The target is an NADPH-dependent oxidoreductase from Flavobacteriales, or possibly one domain of it.

Target sequence: MITIISASNRKGNMTQFFANYCKNQLEERGEKVKLFCLDELPNRIDLDEVYNYEHSIFTVIAQHYIIPCDKLFFVVPEYNGSIPGILKLFMDAIKPEFYAGKKAALLGIAAGRAGNLRGMDHLTDILHYLQVEVMALKLPVSKIYDILGELGVVEDKNTQEAINQQLEKFINY

The starting design is a helical minibinder of 63 residues: MTKEERIESLEQQLALGRTIAKEQEEFLEEGDPEDVEEIRKIAGKTAEAFEAAVKRQIEALRQ

Predicted structure:
Amino acid sequence: MITIISASNRKGNMTQFFANYCKNQLEERGEKVKLFCLDELPNRIDLDEVYNYEHSIFTVIAQHYIIPCDKLFFVVPEYNGSIPGILKLFMDAIKPEFYAGKKAALLGIAAGRAGNLRGMDHLTDILHYLQVEVMALKLPVSKIYDILGELGVVEDKNTQEAINQQLEKFINY
Amino acid sequence: MTKEERIESLEQQLALGRTIAKEQEEFLEEGDPEDVEEIRKIAGKTAEAFEAAVKRQIEALRQ
């Protein structure tokens, strides 16, 4: 079972369109898939709750999305040359042991030319600390406003093929 | 954060937890009955503990 993390909490974020594309493509290939979008988190969270593992909403999320999955697929926008701060906070709010032994793949997205290469490397280091194996094929997708259609659909065939190849490798990873 | 904003946040958390419980149940309908029941028991305990704790926090704030 694969869980996709759509790693933006901004309203109207483009990350969700790529995450939904990946969900549909994995399901078409017979995979059981869950999708958690970080914009589902409450608008306001007390910082004391972030590190309260016993009775937090993050533990409820982990029970459904993290603990039962074998594989994590991260769709990660570039914020300030790295991953979004909310993604790091989300990962910190879940017990490290819940990640150990899982496999991950990273799809980096960016408005600019670099496809969030730096953020994907930063996230790789975080995941390695958590004892998660990261598939070597990290896919940078650049200039995302140029490849999304009018309704936020991934219409570019070259981008679709690259993502589909990454997903097919990840299914067998 | 004001008292009212804290209560609103906690209520949003209850709503998310209930949505997750619905999704968990729907996903488990495809599993083996014995495995499903064990998972349901564990997930149910976590959700009950969370909901009870959040309700206590809301009650304390309204006093």
């Amino acid at each position: 079972m694969i869980t996709i993390i759509s790693a933006s909490n901004r309203k109207g974020n483009m990350t969700q369109f790529f995450a939904n594309y990946c969900k549909n493509q994995l399901e078409e290939r017979g995979e059981k898939v869950k999708l958690f979008c970080l914009d589902e988190l409450p608008n306001r969270i007390d910082l004391d709750e972030v590190y309260n593992y016993e009775h937090s909403i993050f533990t409820v999320i982990a029970q459904h999305y993290i603990i039962p999955c074998d594989k994590l697929f991260f769709v990660v926008p570039e914020y300030n040359g790295s991953i979004p701060g909310i993604l790091k906070l989300f990962m910190d709010a879940i017990k490290p042991e819940f990640y150990a032994g899982k496999k991950a793949a990273l799809l980096g997205i960016a408005a600019g030319r670099a496809g969030n290469l730096r953020g994907m490397d930063h996230l790789t280091d975080i995941l390695h600390y958590l004892q998660v194996e990261v598939m070597a094929l990290k896919l940078p997708v650049s200039k995302i406003y140029d490849i999304l259609g009018e309704l936020g659909v991934v219409e570019d065939k070259n981008t679709q093929e690259a993502i589909n190849q990454q997903l097919e490798k990840f299914i067998n990873y | 954060m004001t008292k009212e904003e804290r209560i609103e946040s906690l209520e949003q958390q209850l709503a998310l937890g209930r949505t997750i419980a619905k999704e968990q149940e729907e996903f488990l309908e495809e599993g083996d009955p014995e495995d499903v029941e064990e998972i349901r028991k564990i997930a149910g305990k976590t959700a009950e503990a969370f909901e009870a704790a959040v309700k206590r926090q809301i009650e304390a704030l309204r006093q």

The site on the target includes a helix bearing I57, V60 and H64, a loop running through P42 to D46, and a patch around K32 and K34. All structures and binding effects here are computed predictions, and nothing is measured. Each variant is made from the best design so far, called the parent, and compared with it.

## Variant 1: F27→W

Binder F27, on the first helix, rests against target M1, K32 and K34. Would F27→W tighten or loosen the grip?

Result: The predicted grip tightens, and this variant becomes the parent. Tryptophan keeps those neighbours and adds target V33 and H64, although binder Q24 loses its hydrogen bond to that histidine. The larger ring probably covers the patch better.

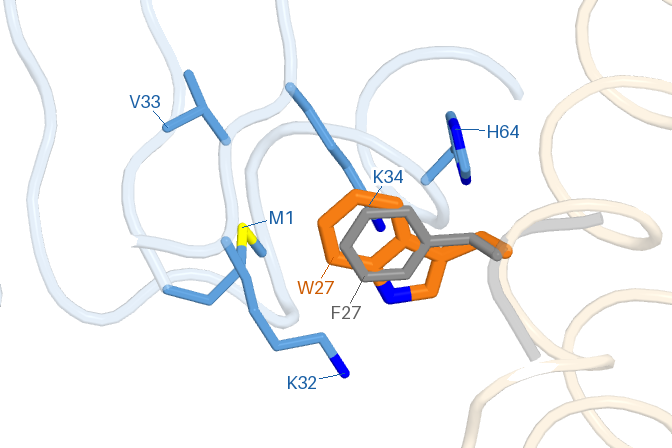
F27→W, with the old side chain gray, the new one orange, and target M1, K32, V33, K34 and H64 blue. In every panel, a dashed line is a polar contact in that particular model; some don't hold up in repeat predictions, and the text doesn't count them.

## Variant 2: Q13→I

Binder Q13, on the first helix, touches target P42 and I57 and hydrogen-bonds to E49. What is the likely effect of Q13→I?

Result: A predicted loss in binding, so the parent stays. Isoleucine keeps only target P42, and binder E8 and S9 lose their links to target R44. A nonpolar side chain cannot hydrogen-bond to the glutamate, which may explain the loss.

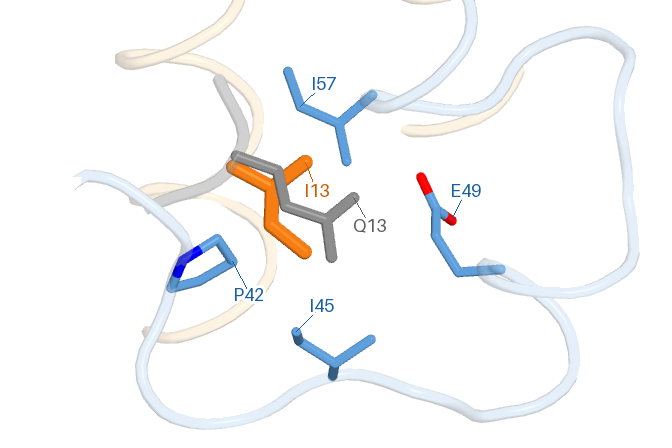
Q13→I beside target P42, I45, E49 and I57.

## Variant 3: Q24→S, D32→N, I42→E

Binder Q24 lies against target H64, loop residue D32 has no lasting contact, and second-helix I42 grazes target Q63. Should we worry about making Q24→S, D32→N and I42→E together?

Result: No, binding is predicted to improve, and all three swaps carry forward. Binder N32 touches and hydrogen-bonds to target K32, while S24 and E42 only skim the target. The new bond is a plausible cause, but this variant cannot separate the swaps.

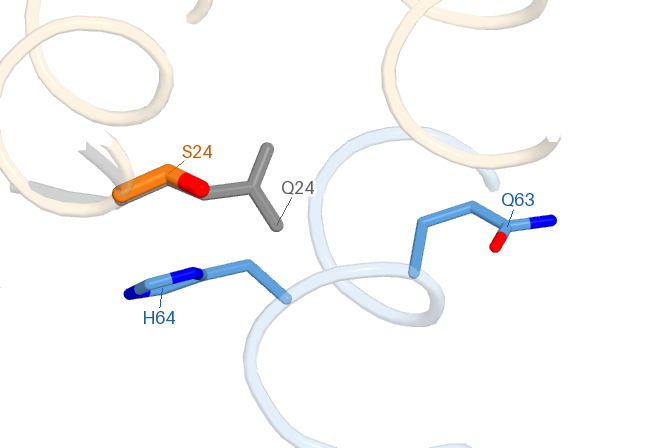
Q24→S beside target Q63 and H64.

## Variant 4: Q12→N

Binder Q12, on the first helix, touches target P42 and hydrogen-bonds to the backbone of N43. True or false: Q12→N would boost affinity?

Result: False; predicted affinity falls sharply, and the parent stays. Asparagine makes no stable contact, and binder Q13 loses its bond to target E49. One carbon shorter, the side chain probably cannot reach the loop.

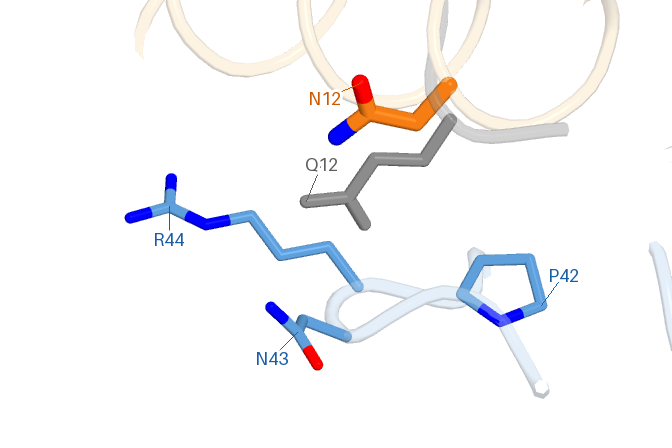
Q12→N beside target P42, N43 and R44.

## Variant 5: R6→D, S24→I, A49→Y

Binder R6 forms a salt bridge with target D46, while binder S24 and A49 brush target H64 and H55, respectively. Are R6→D, S24→I and A49→Y likely to make the binder stickier?

Result: No, it is predicted to be far less sticky, so none is kept. Binder D6 pairs with target R44 instead, and I24 and Y49 settle against the histidines. However, binder E8 loses its bridge to target R44, and binder Q12 its bond to target N43. Disturbing this loop network may outweigh the added packing.

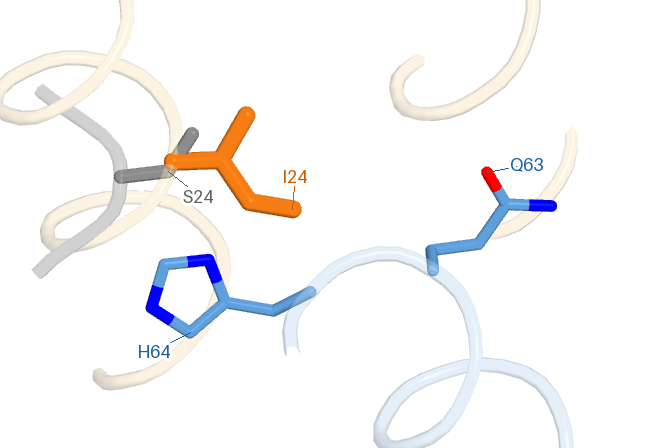
S24→I beside target Q63 and H64.

## Variant 6: W27→F

Binder W27 now covers target M1, K32, V33 and K34. Would W27→F count as an affinity-maturing swap?

Result: No, it greatly erodes predicted affinity, and tryptophan stays. Phenylalanine loses target M1, and binder L16 and I20 lose some packing against the target helix. The larger ring may help seat the whole first helix.

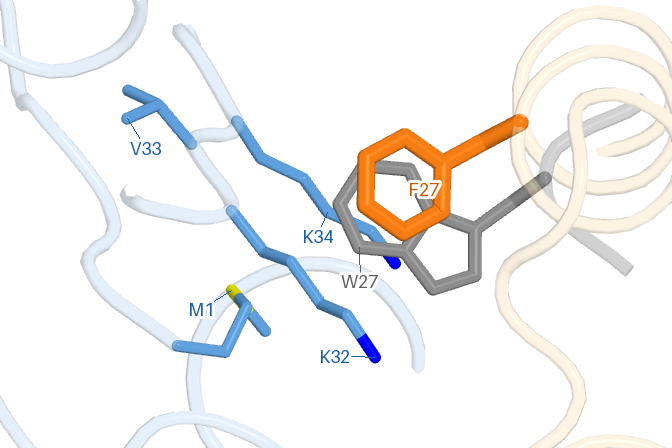
W27→F beside target M1, K32, V33 and K34.

## Variant 7: T46→V

Binder T46, on the second helix, sits against target T59, V60 and Q63. Would T46→V tighten or loosen the grip?

Result: It tightens the modelled grip and joins the parent. Valine touches the same residues. It has a similar shape but carries a methyl in place of the hydroxyl, which probably suits the target's nonpolar V60.

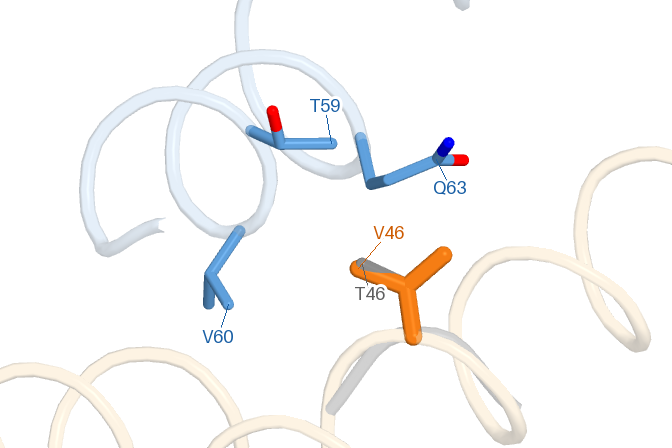
T46→V beside target T59, V60 and Q63.

## Variant 8: A49→G

Binder A49, on the second helix, just reaches target H55. What is the likely effect of A49→G?

Result: No real change in predicted binding, so the parent stays. The glycine backbone hydrogen-bonds to target H55, but glycine's tendency to weaken helices may cancel any benefit.

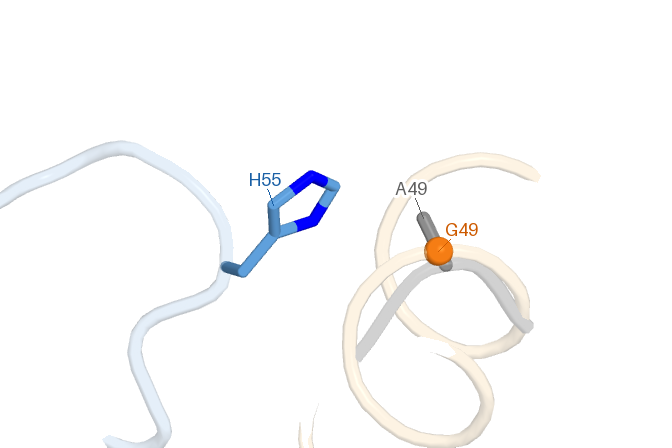
A49→G beside target H55.

## Variant 9: E5→D, L10→A, S24→T, A49→E

Binder E5 forms a salt bridge with target R44, while binder L10, S24 and A49 graze target E49, H64 and H55, respectively. Should we worry about E5→D, L10→A, S24→T and A49→E?

Result: Yes, binding is predicted to worsen greatly, and the parent stays. Binder D5 keeps the bridge, A10 loses contact, T24 hydrogen-bonds to target H64, and the new glutamate skims target H55. Binder L16 loses target E40 and I61, which may matter, but no single swap can be blamed.

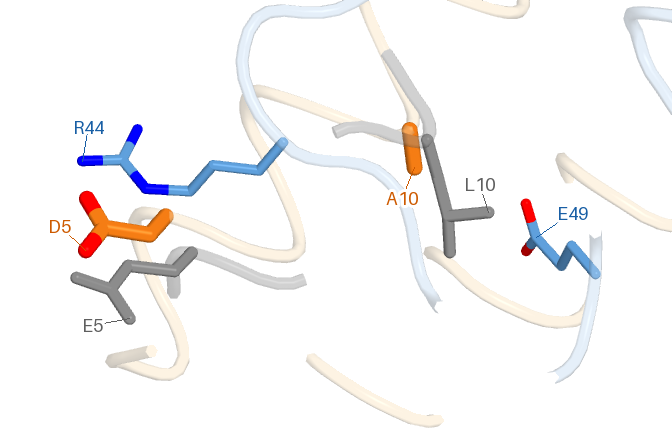
E5→D and L10→A beside target R44 and E49.

## Variant 10: K45→P

Binder K45, on the second helix, has no lasting target contact. True or false: K45→P would boost affinity?

Result: False; computed affinity goes down, and lysine stays. Proline makes no stable contact either, and neighbouring V46 loses target V60. Lacking a backbone NH, proline probably distorts the helix.

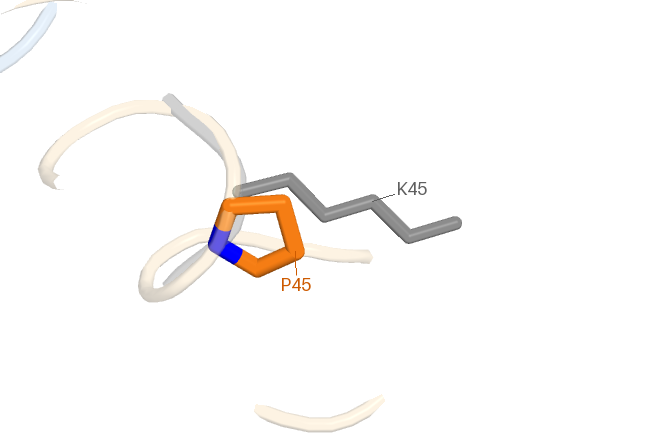
K45→P, with no target residue near enough to draw.

## Variant 11: N32→D

The binder's loop residue N32 touches and hydrogen-bonds to target K32. Is N32→D likely to make the binder stickier?

Result: No, it is predicted to be less sticky, so asparagine stays. Aspartate loses both interactions, even though its charge might seem to suit lysine. This single swap suggests that N32 contributes to the gain in variant 3.

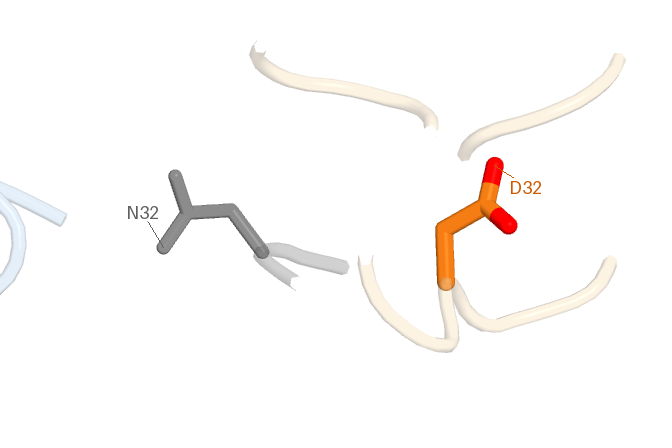
N32→D, with the old binder laid onto the new pose and no target residue near enough to draw.

## Variant 12: G17→V

Binder G17, on the first helix, lightly touches target I57 and V60. Would G17→V mature affinity?

Result: No, predicted affinity erodes severely, and glycine stays. Valine presses on target V60, but binder Q13 loses its bond to target E49, and binder V46 loses target T59. The extra bulk may wedge the surfaces apart.

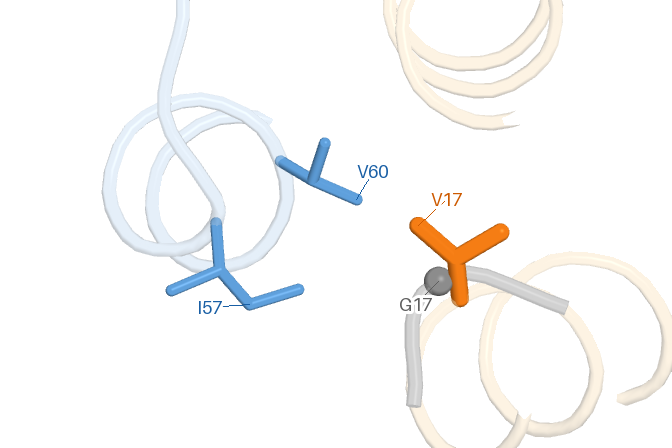
G17→V beside target I57 and V60.

## Variant 13: R6→K, Q13→S, T19→K, Q57→R

Binder R6 pairs with target D46, and binder Q13 contacts target P42, E49 and I57. Binder T19 and Q57 have no regular partners. Would R6→K, Q13→S, T19→K and Q57→R tighten or loosen the grip?

Result: They tighten the predicted grip, and all carry forward. Binder K19 forms a salt bridge with target E40, while binder R57 meets target Y53 and hydrogen-bonds to the H55 backbone. Binder S13 keeps target I57 and the bond to E49, but binder K6 only grazes target D46. The new links may outweigh the lost bridge, though no swap is tested alone.

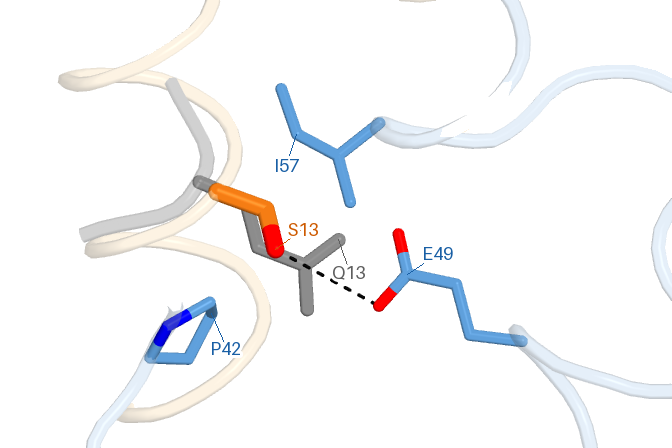
Q13→S beside target P42, E49 and I57.

## Variant 14: G31→L, E42→S, F50→P

Binder G31 and E42 brush target K32 and Q63, respectively, while second-helix F50 covers target S56, I57 and V60. What is the likely effect of G31→L, E42→S and F50→P?

Result: A predicted loss in binding, so the parent stays. Binder L31 meets target K32, binder S42 meets target P68, and the proline touches target T59 and V60. Trading an aromatic ring for a helix breaker may cost more than the other swaps add.

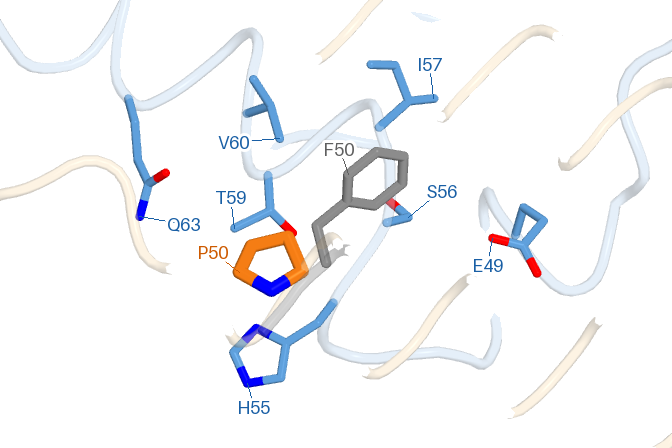
F50→P beside target residues including S56, I57, T59 and V60.

## Variant 15: S9→N, L16→R, E42→D, F50→Y

Binder S9 hydrogen-bonds to the backbone of target R44, and binder L16 lies against target F36, E40 and I57. Binder E42 skims target Q63, and binder F50 covers target S56, I57 and V60. Should we worry about S9→N, L16→R, E42→D and F50→Y?

Result: Yes, predicted binding is far worse, and the parent stays. The binder cannot be placed reliably, so no contacts explain the drop. Burying a charge at position 16 is one possibility.

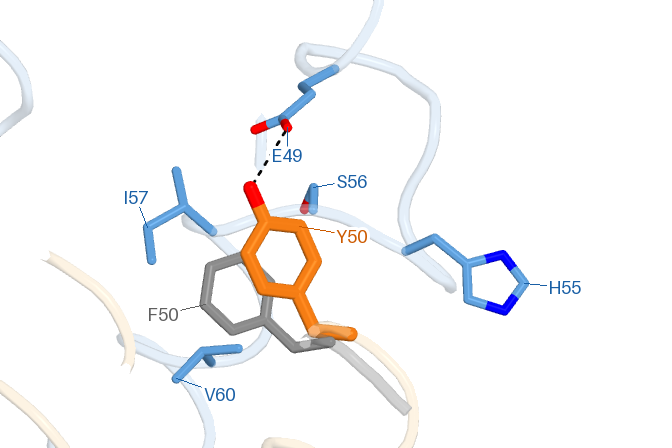
F50→Y with target E49, H55, S56, I57 and V60.

## Variant 16: P33→A, A47→F

Neither the binder's loop residue P33 nor its second-helix A47 consistently touches the target. True or false: P33→A and A47→F would boost affinity?

Result: True, predicted affinity goes up, and both swaps are kept. Binder A33 has no stable contact and F47 only grazes target V60, so the contacts do not explain the gain.

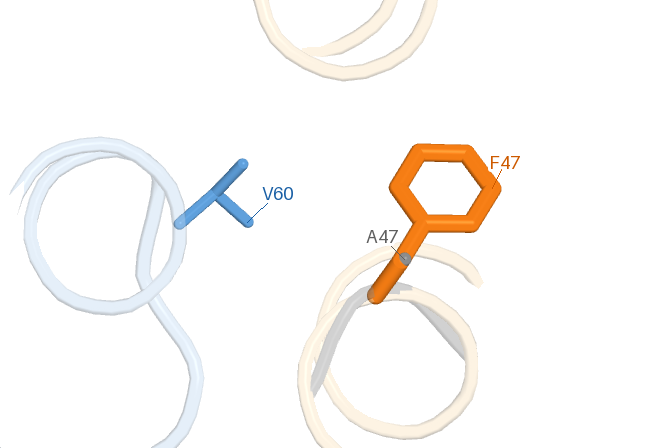
A47→F beside target V60.

## What the target wants

Variant 16 is the best design overall, with predicted binding far better than at the start. It carries R6→K, Q13→S, T19→K, Q24→S, F27→W, D32→N, P33→A, I42→E, T46→V, A47→F and Q57→R.

Final sequence: MTKEEKIESLEQSLALGRKIAKESEEWLEEGNAEDVEEIRKEAGKVFEAFEAAVKRRIEALRQ

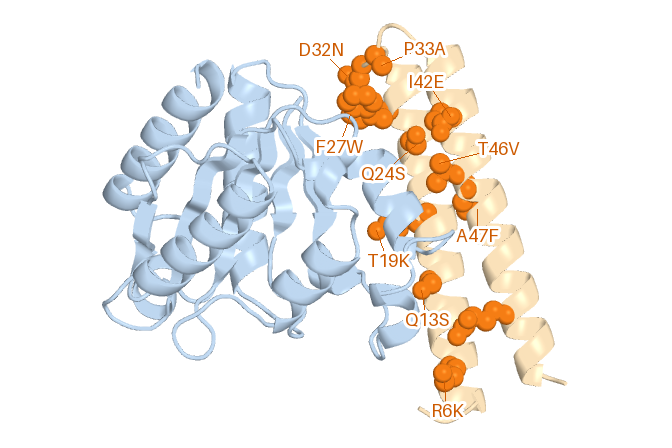
The final complex, with the target pale blue, the binder pale orange, and side chains that differ from the start as orange spheres.

The predictions favor a nonpolar core of binder L16, I20, V46 and F50 against the target helix around I57 and V60, with glycine leaving room at binder position 17. At one edge, they favor tryptophan at 27 and a neutral amide at 32, both facing target K32. Along the target's P42 to D46 loop, they favor polar partners: binder E5, E8, S9 and especially the long reach of Q12. A polar residue at binder position 13 and a lysine at 19 also fit, though S13 and K19 are only tested within a group.

The predictions disfavor shortening binder Q12, shrinking W27, isoleucine at 13, valine at 17, aspartate at 32 and proline in the second helix. Added contacts alone are no guarantee, since several variants gain some, lose others and are predicted to bind worse.